# Minibinder design against NADH dehydrogenase

The target is NADH dehydrogenase from Pseudomonadota.

Target sequence: MNAAPQPGARYSEELRNVIIEASAELGVEWLVNTEVESVDATGITLKDGQTIASQTVIWTVGVQANDLTGQIDAPRDRQGRLHVNAQLQVVGHDDIYATGDVAYAATDDKGNHALMTCQHAILLGKFAGNNAAADLLEVAPLPYRQENYVTCLDLGAWGAVYTEGWDQQVKLTRAEAKKLKLSIVSELIYPPKADRAVAFEIADPLAPFV

Starting binder: SDEKEEYILLQIAKFIEKDDVKVEIFKRKNYSYLELTPIKKDKDVILDLLRQFLYSKSLIFKIKKGKIEIYYPN

The predicted pose of the binder on its target:
Amino acid sequence: MNAAPQPGARYSEELRNVIIEASAELGVEWLVNTEVESVDATGITLKDGQTIASQTVIWTVGVQANDLTGQIDAPRDRQGRLHVNAQLQVVGHDDIYATGDVAYAATDDKGNHALMTCQHAILLGKFAGNNAAADLLEVAPLPYRQENYVTCLDLGAWGAVYTEGWDQQVKLTRAEAKKLKLSIVSELIYPPKADRAVAFEIADPLAPFV
Amino acid sequence: SDEKEEYILLQIAKFIEKDDVKVEIFKRKNYSYLELTPIKKDKDVILDLLRQFLYSKSLIFKIKKGKIEIYYPN
Repeated sequence: MNAAPQPGARYSEELRNVIIEASAELGVEWLVNTEVESVDATGITLKDGQTIASQTVIWTVGVQANDLTGQIDAPRDRQGRLHVNAQLQVVGHDDIYATGDVAYAATDDKGNHALMTCQHAILLGKFAGNNAAADLLEVAPLPYRQENYVTCLDLGAWGAVYTEGWDQQVKLTRAEAKKLKLSIVSELIYPPKADRAVAFEIADPLAPFV
Repeated sequence: SDEKEEYILLQIAKFIEKDDVKVEIFKRKNYSYLELTPIKKDKDVILDLLRQFLYSKSLIFKIKKGKIEIYYPN
């Protein structure tokens, strides 16, 4: 179900076309310009009154920042995220930091902001950790920058699709992209070893990352 | 969700509390926080501490007088 006029409306046209192709080959149907009214044990009811019978409904709608952001007197975006400066301090509160899905953080000077993704949360955490330590040690912090954006979507039996850039240019599809997706999951978000030297290297925000 | 987050934070604090960090818990009406006091101002210890709490987490925290306060909902 998709309230937007087409599948993946926030994706680039190139990425959207791949998703449509994969959906067609997998026998997945898209209902666009559609909003769900309710879900129960027999299926779903749409806002126009139509029903879809199903014994299985998977709900993947919407991410919001947790309610704690509202207890700080500071600007928030539409999703309830706290506005932060380049050091990840909350605007108006230089002693308060926000990371991950509670931070509305600029990634660059081009108007892009971190998304509620693991890709952004990991690097936000590394910069916030560095800057909190810098505060405690009275040394200079580092400005958060994450100019590169990649997407790698798992499309089940079809394979995957990999894009580069904020304009989401498709670079790999199907099996080749699936191999990359598995590599990204295993190598980039794998928990660090219990070796202090290795953990310290991984925590470095300037260490190589996608 | 909030109960699981507090549990995870407390388990991490137990692993690092030993000789490197003093951990205290403060409950308030609308929120709670862990107060972490590094026993030594050692860059490696402080970074290891913060990595355990900040790795892919959605956190609000405050730096106050050499201490770290990690906030979570009740």

All structures and binding effects described here are computed predictions, not measurements.

1. Once Y31→F/L50→P is introduced, the binder is predicted to bind neither more tightly nor more weakly. F31, on strand 2, rests against target L68, which the tyrosine only grazes. In helix 2, P50 keeps the leucine's contact with target G129 and adds A133, while binder I60 loses target T69 and L82. Gains and losses may cancel, and the starting design remains the baseline, the best design so far.

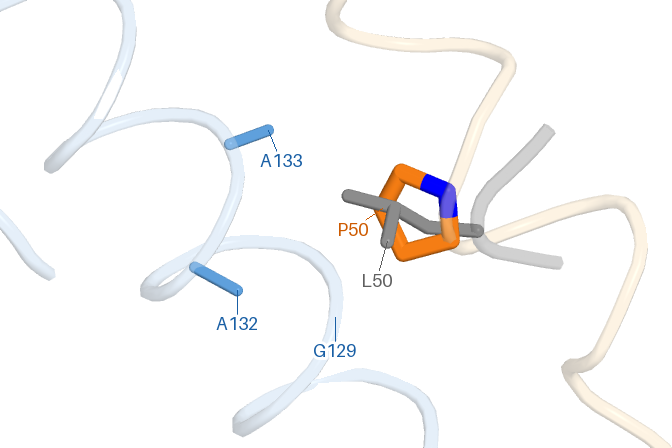
L50→P beside target G129, A132 and A133, with the old side chain gray, the new one orange and target residues blue. Throughout, dashed lines are the polar contacts of just the one model drawn; the text follows the consensus of the predictions, so the two can differ.

2. For the L50→F/I63→V variant, predicted affinity rises. F50 spans target G129 and A133, small helix residues that plausibly leave room for a ring. V63, on strand 3, keeps the isoleucine's backbone hydrogen bond to target D95 and its packing against Y97, A132, D135 and L136. The binder shifts, and its R51 gains a hydrogen bond to target N130. Neither change can be credited alone, and both enter the baseline.

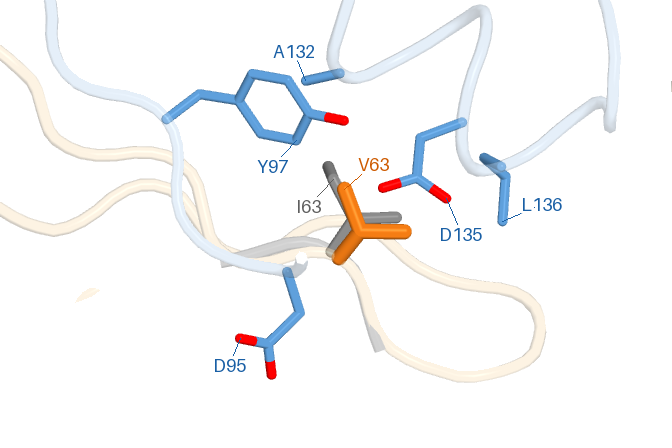
I63→V among target D95, Y97, A132, D135 and L136.

3. After R51→K/F61→Y, the binder is expected to hold the target more loosely than the baseline does. In helix 2, R51 hydrogen-bonds to target N130 and lies against A203 and P205, whereas the shorter lysine only brushes F200. On strand 3, Y61 adds a hydrogen bond to the backbone of target A128 but gives up T99 and G129, and the binder moves. Either change could be responsible, and neither is kept.

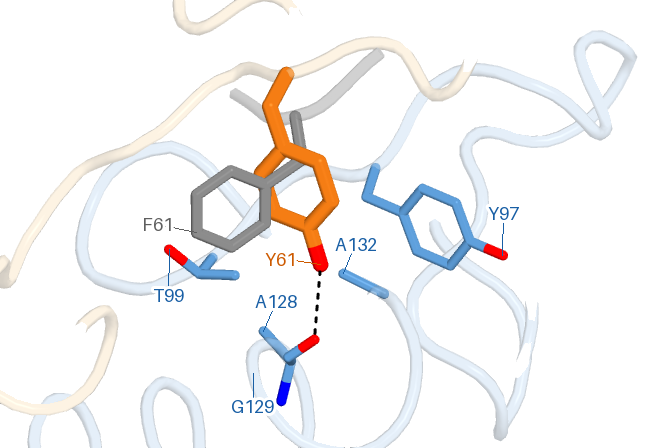
F61→Y with target Y97, T99, A128, G129 and A132.

4. This step tests F61→V/I68→Y, and predicted affinity worsens. V61 retains the backbone pairing with target Y97 but loses the ring's packing against Y97, T99, A128, G129 and A132. On strand 4, Y68 trades contact with target A133 for a hydrogen bond to the backbone of A132. Lost packing at either position may outweigh that bond, and the baseline stands.

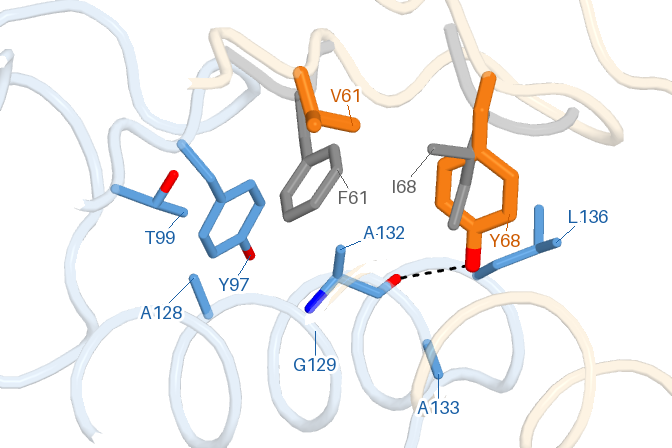
F61→V/I68→Y with target Y97, T99, A128, G129, A132, A133 and L136.

5. Relative to the baseline, I68→F is predicted to bind worse. The isoleucine touches target A132, A133 and L136, while the phenylalanine, like the earlier tyrosine, misses A133. The binder repositions, and its R51 loses target N130. A branched aliphatic side chain seems to fit this helix face better than a ring, so I68 stays.

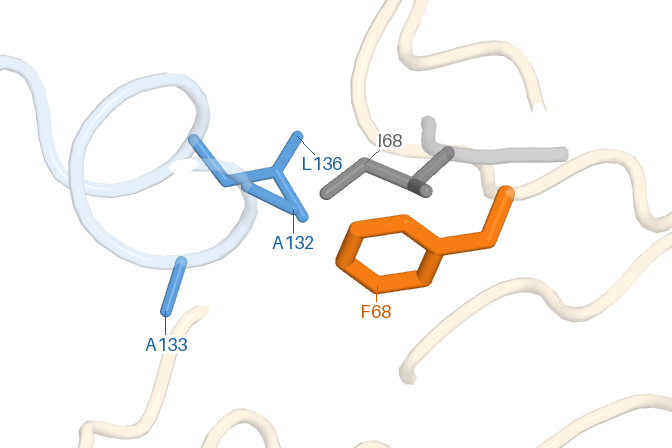
I68→F against target A132, A133 and L136.

6. The prediction for E17→R/F50→L is a loss in affinity. The binder's loop residue E17 lies against target R196, whereas R17 makes no lasting contact, possibly because like charges repel. L50 touches target A132 and A133 in place of G129 and A133, and the binder shifts. The two effects cannot be separated, and both changes are dropped.

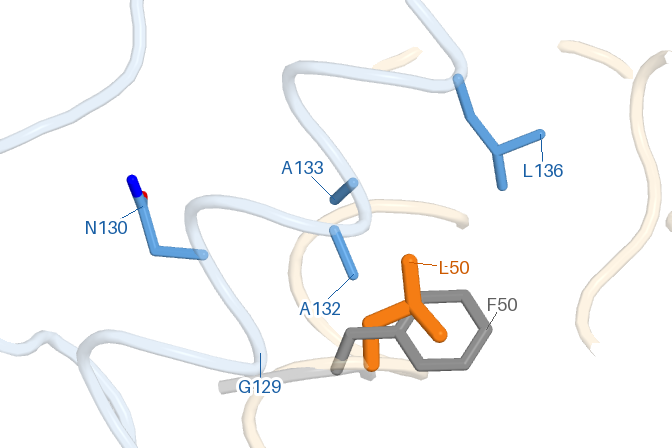
F50→L near target G129, N130, A132, A133 and L136.

7. With V63→I/P73→S introduced, modelled binding becomes weaker. I63 keeps the backbone bond to target D95 but no longer reaches L136, although isoleucine does so in the starting design. On strand 4, P73 rests on target N66, while S73 hydrogen-bonds to it and touches L68. These contacts do not clearly explain the loss, and the baseline is retained.

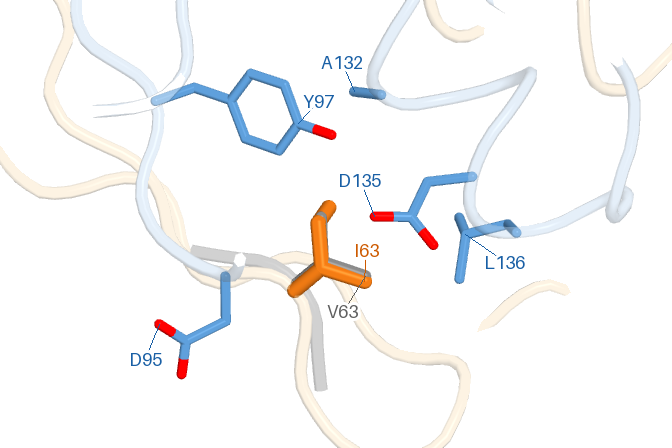
V63→I among target D95, Y97, A132, D135 and L136.

8. For the G66→H variant, computed affinity rises above the baseline. Glycine and histidine alike only skim target L136 from this binder loop, so local contacts do not explain the gain. Elsewhere, binder F15 meets target A194, binder E17 forms a salt bridge with target R196, and binder K43 hydrogen-bonds to the backbone of target L137. The benefit may be indirect, perhaps through a less flexible loop. H66 is carried forward.

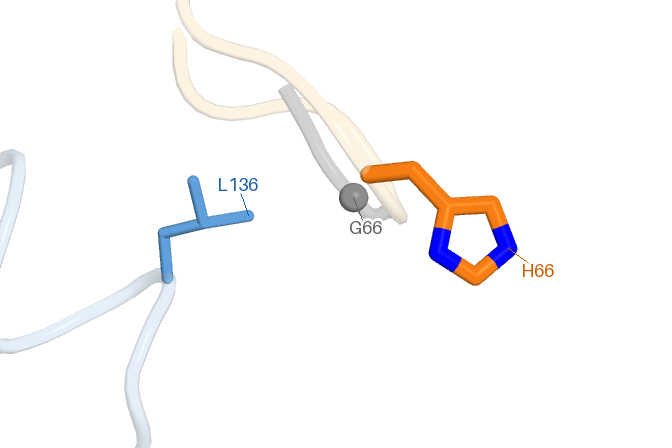
G66→H near target L136.

9. After I60→L/K62→R, the binder is predicted to hold on far more loosely. Both strand 3 positions gain contacts: L60 adds target A98 to L68 and I72, and R62 packs against target D95 and I96, forming a salt bridge with D95 that the lysine lacks. However, F15 in binder helix 1 loses target P192, A199 and its backbone hydrogen bond to R196. That more distant loss may be the cost, and neither change is kept.

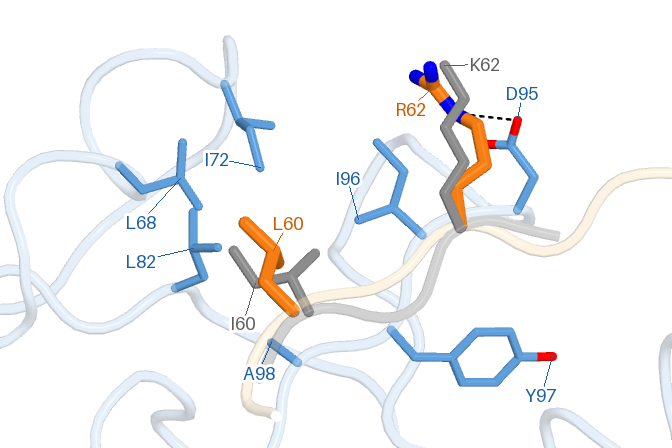
I60→L/K62→R with target L68, I72, L82 and D95 through A98.

10. This step tests Y71→L, and predicted affinity worsens sharply. On strand 4, the leucine settles against target L68, which the tyrosine hardly reaches, so the local contact does not account for the result. Binder F15 again loses target P192 and its bond to R196, and binder E17 no longer packs against R196. Y71 may support the binder's fold or placement, and it stays.

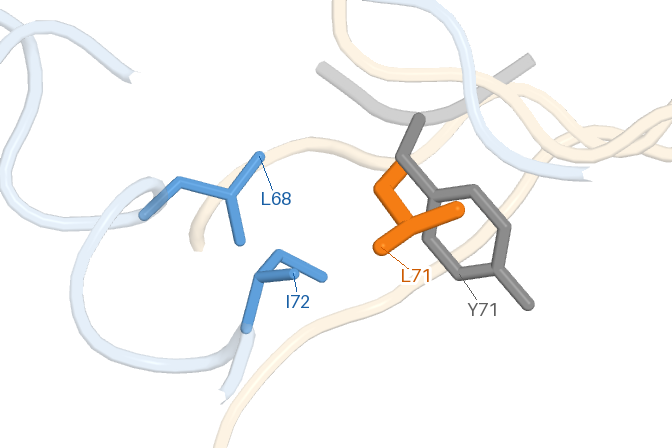
Y71→L beside target L68 and I72.

11. Compared with the baseline, F53→Y is expected to bind worse. In helix 2, F53 only grazes target G125, and Y53 has no persistent partner on the target. Binder Q52 loses its hydrogen bond to the backbone of target A199, and binder F15 loses target P192. The added hydroxyl may disturb the binder's own packing, and the change is dropped.

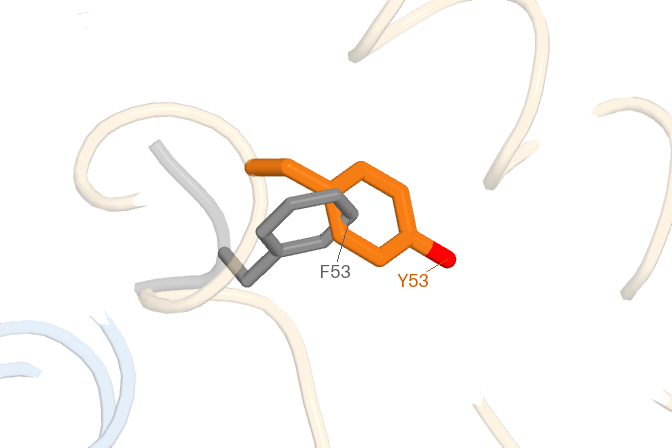
F53→Y, with no target residue close enough to be drawn.

12. F50→T/S58→L comes out as a predicted loss in affinity. T50 hydrogen-bonds to the backbone of target G129 but lacks the ring's reach to A133. Loop position 58 makes only glancing contact as either serine or leucine. Binder F15 loses target P192 and A194, and binder E17 loses its packing against target R196. A small polar residue may be a poor substitute for F50, though S58→L could share the blame. The baseline stands.

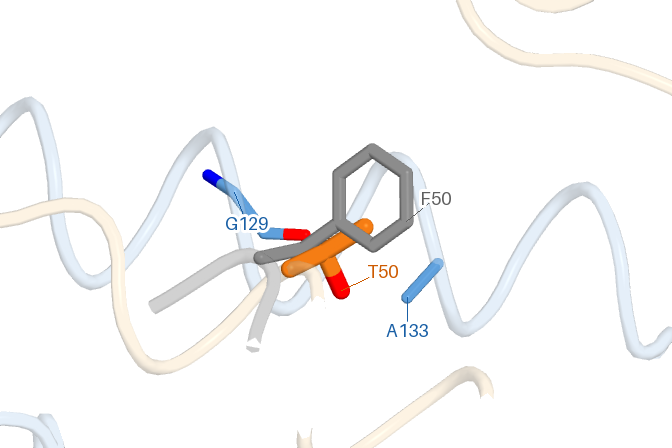
F50→T against target G129 and A133.

13. Once R51→N is introduced, predicted binding becomes far weaker. Asparagine still touches target A203 but loses P205 and both the packing and the hydrogen bond at N130. Binder F15 also loses contacts with target P192, R196 and A199. Together with the lysine in step 3, this suggests that the site needs arginine's length and guanidinium group. R51 stays.

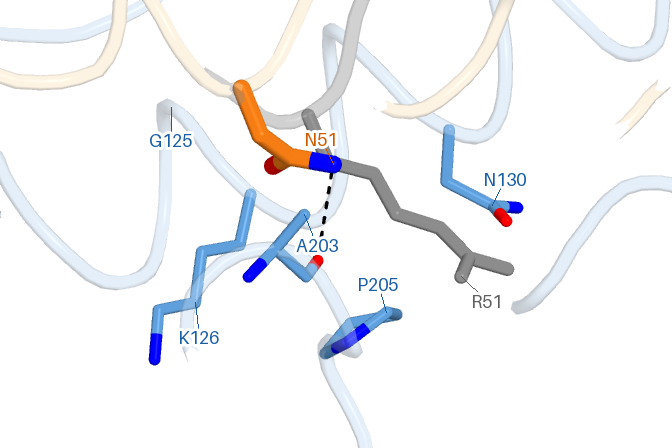
R51→N with target G125, K126, N130, A203 and P205.

14. For the L54→W/F61→L variant, modelled affinity rises. In helix 2, W54 keeps the leucine's contacts with target I122, K126 and A203 and also covers G125, where the lack of a side chain leaves space for a broad ring. L61 preserves the backbone bond to target Y97 but packs only against A132. The tryptophan is a plausible source of the gain, but neither change is tested alone. Both join the baseline.

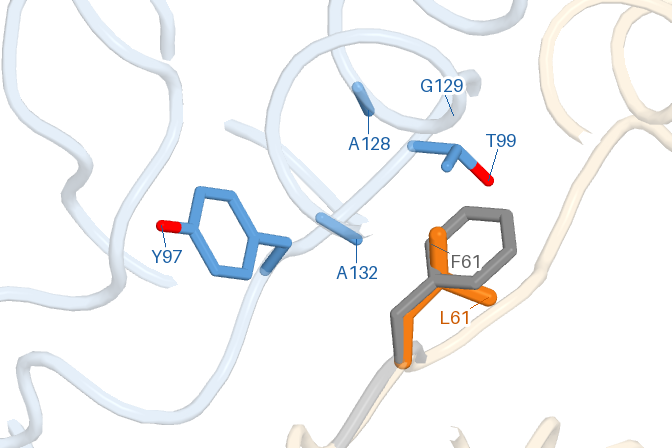
F61→L with target Y97, T99, A128, G129 and A132.

15. After K62→R, the binder is predicted to hold the target about as tightly as the baseline does. Arginine forms a salt bridge with target D95, which the lysine only brushes, and binder Y55 gains a hydrogen bond to the backbone of target Y190. The cost of shedding water may offset these polar contacts. The result points to I60→L as the likelier problem in step 9, although the baseline has since changed. K62 stays.

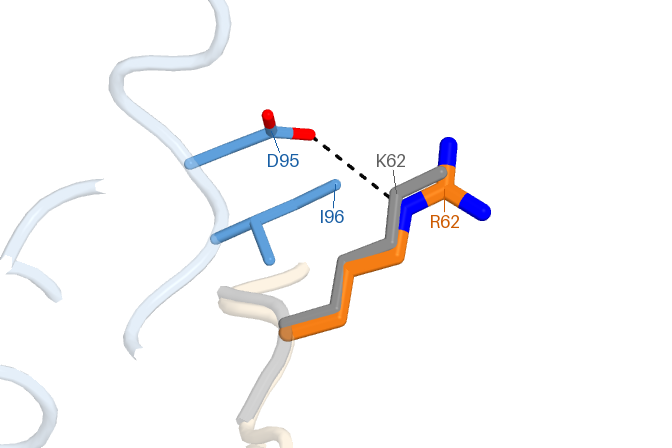
K62→R beside target D95 and I96.

16. This step tests P38→I/K67→R, and predicted affinity is maintained. On strand 2, isoleucine rests against target L136 as proline does, while loop position 67 remains at the fringe of L136 with either basic residue. The similar contacts fit the level outcome, and neither change is adopted.

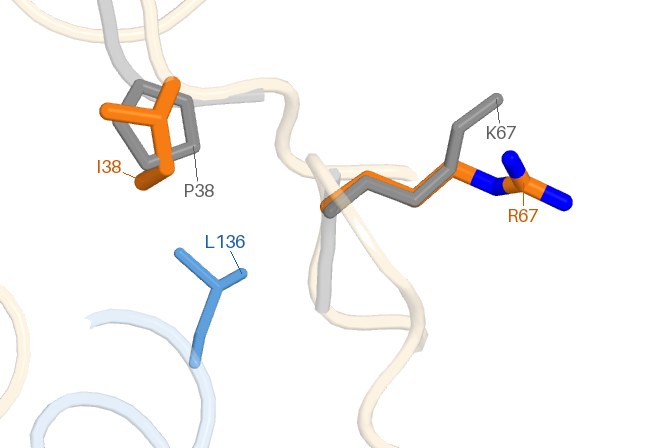
P38→I/K67→R near target L136.

The best design is the baseline from step 14, carrying L50→F/L54→W/F61→L/I63→V/G66→H. It is predicted to bind far better than the starting design, and its interface is modelled with confidence.

Final binder: SDEKEEYILLQIAKFIEKDDVKVEIFKRKNYSYLELTPIKKDKDVILDLFRQFWYSKSLILKVKKHKIEIYYPN

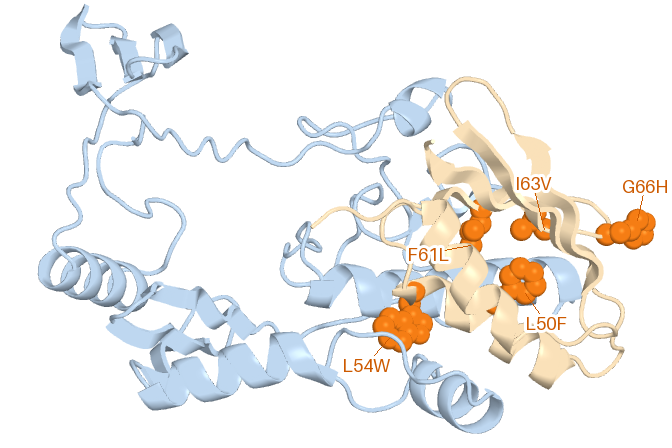
The final complex, with the target pale blue, the binder pale orange and side chains that differ from the start as orange spheres.

The predictions favor a binder that pairs strand 3 with the target's backbone at D95, Y97 and T99 and lays helix 2 along the target helix bearing G125, G129 and A133. On helix 2, they favor aromatic side chains at 50 and 54 over those small residues, and arginine at 51 reaching target N130. On the binder's strands, they favor aliphatic side chains: I60 against target L68 and I72, and L61, V63 and I68 around target A132. The preferences at 50, 54, 60, 61 and 63 rest on paired changes.

The predictions also favor binder H66, F53 and Y71 despite their slight contact, and keeping binder F15 and an acidic residue at 17 near target R196. They argue against rings at binder position 68, shorter side chains at 51, and new local contacts that come at the expense of those around target R196.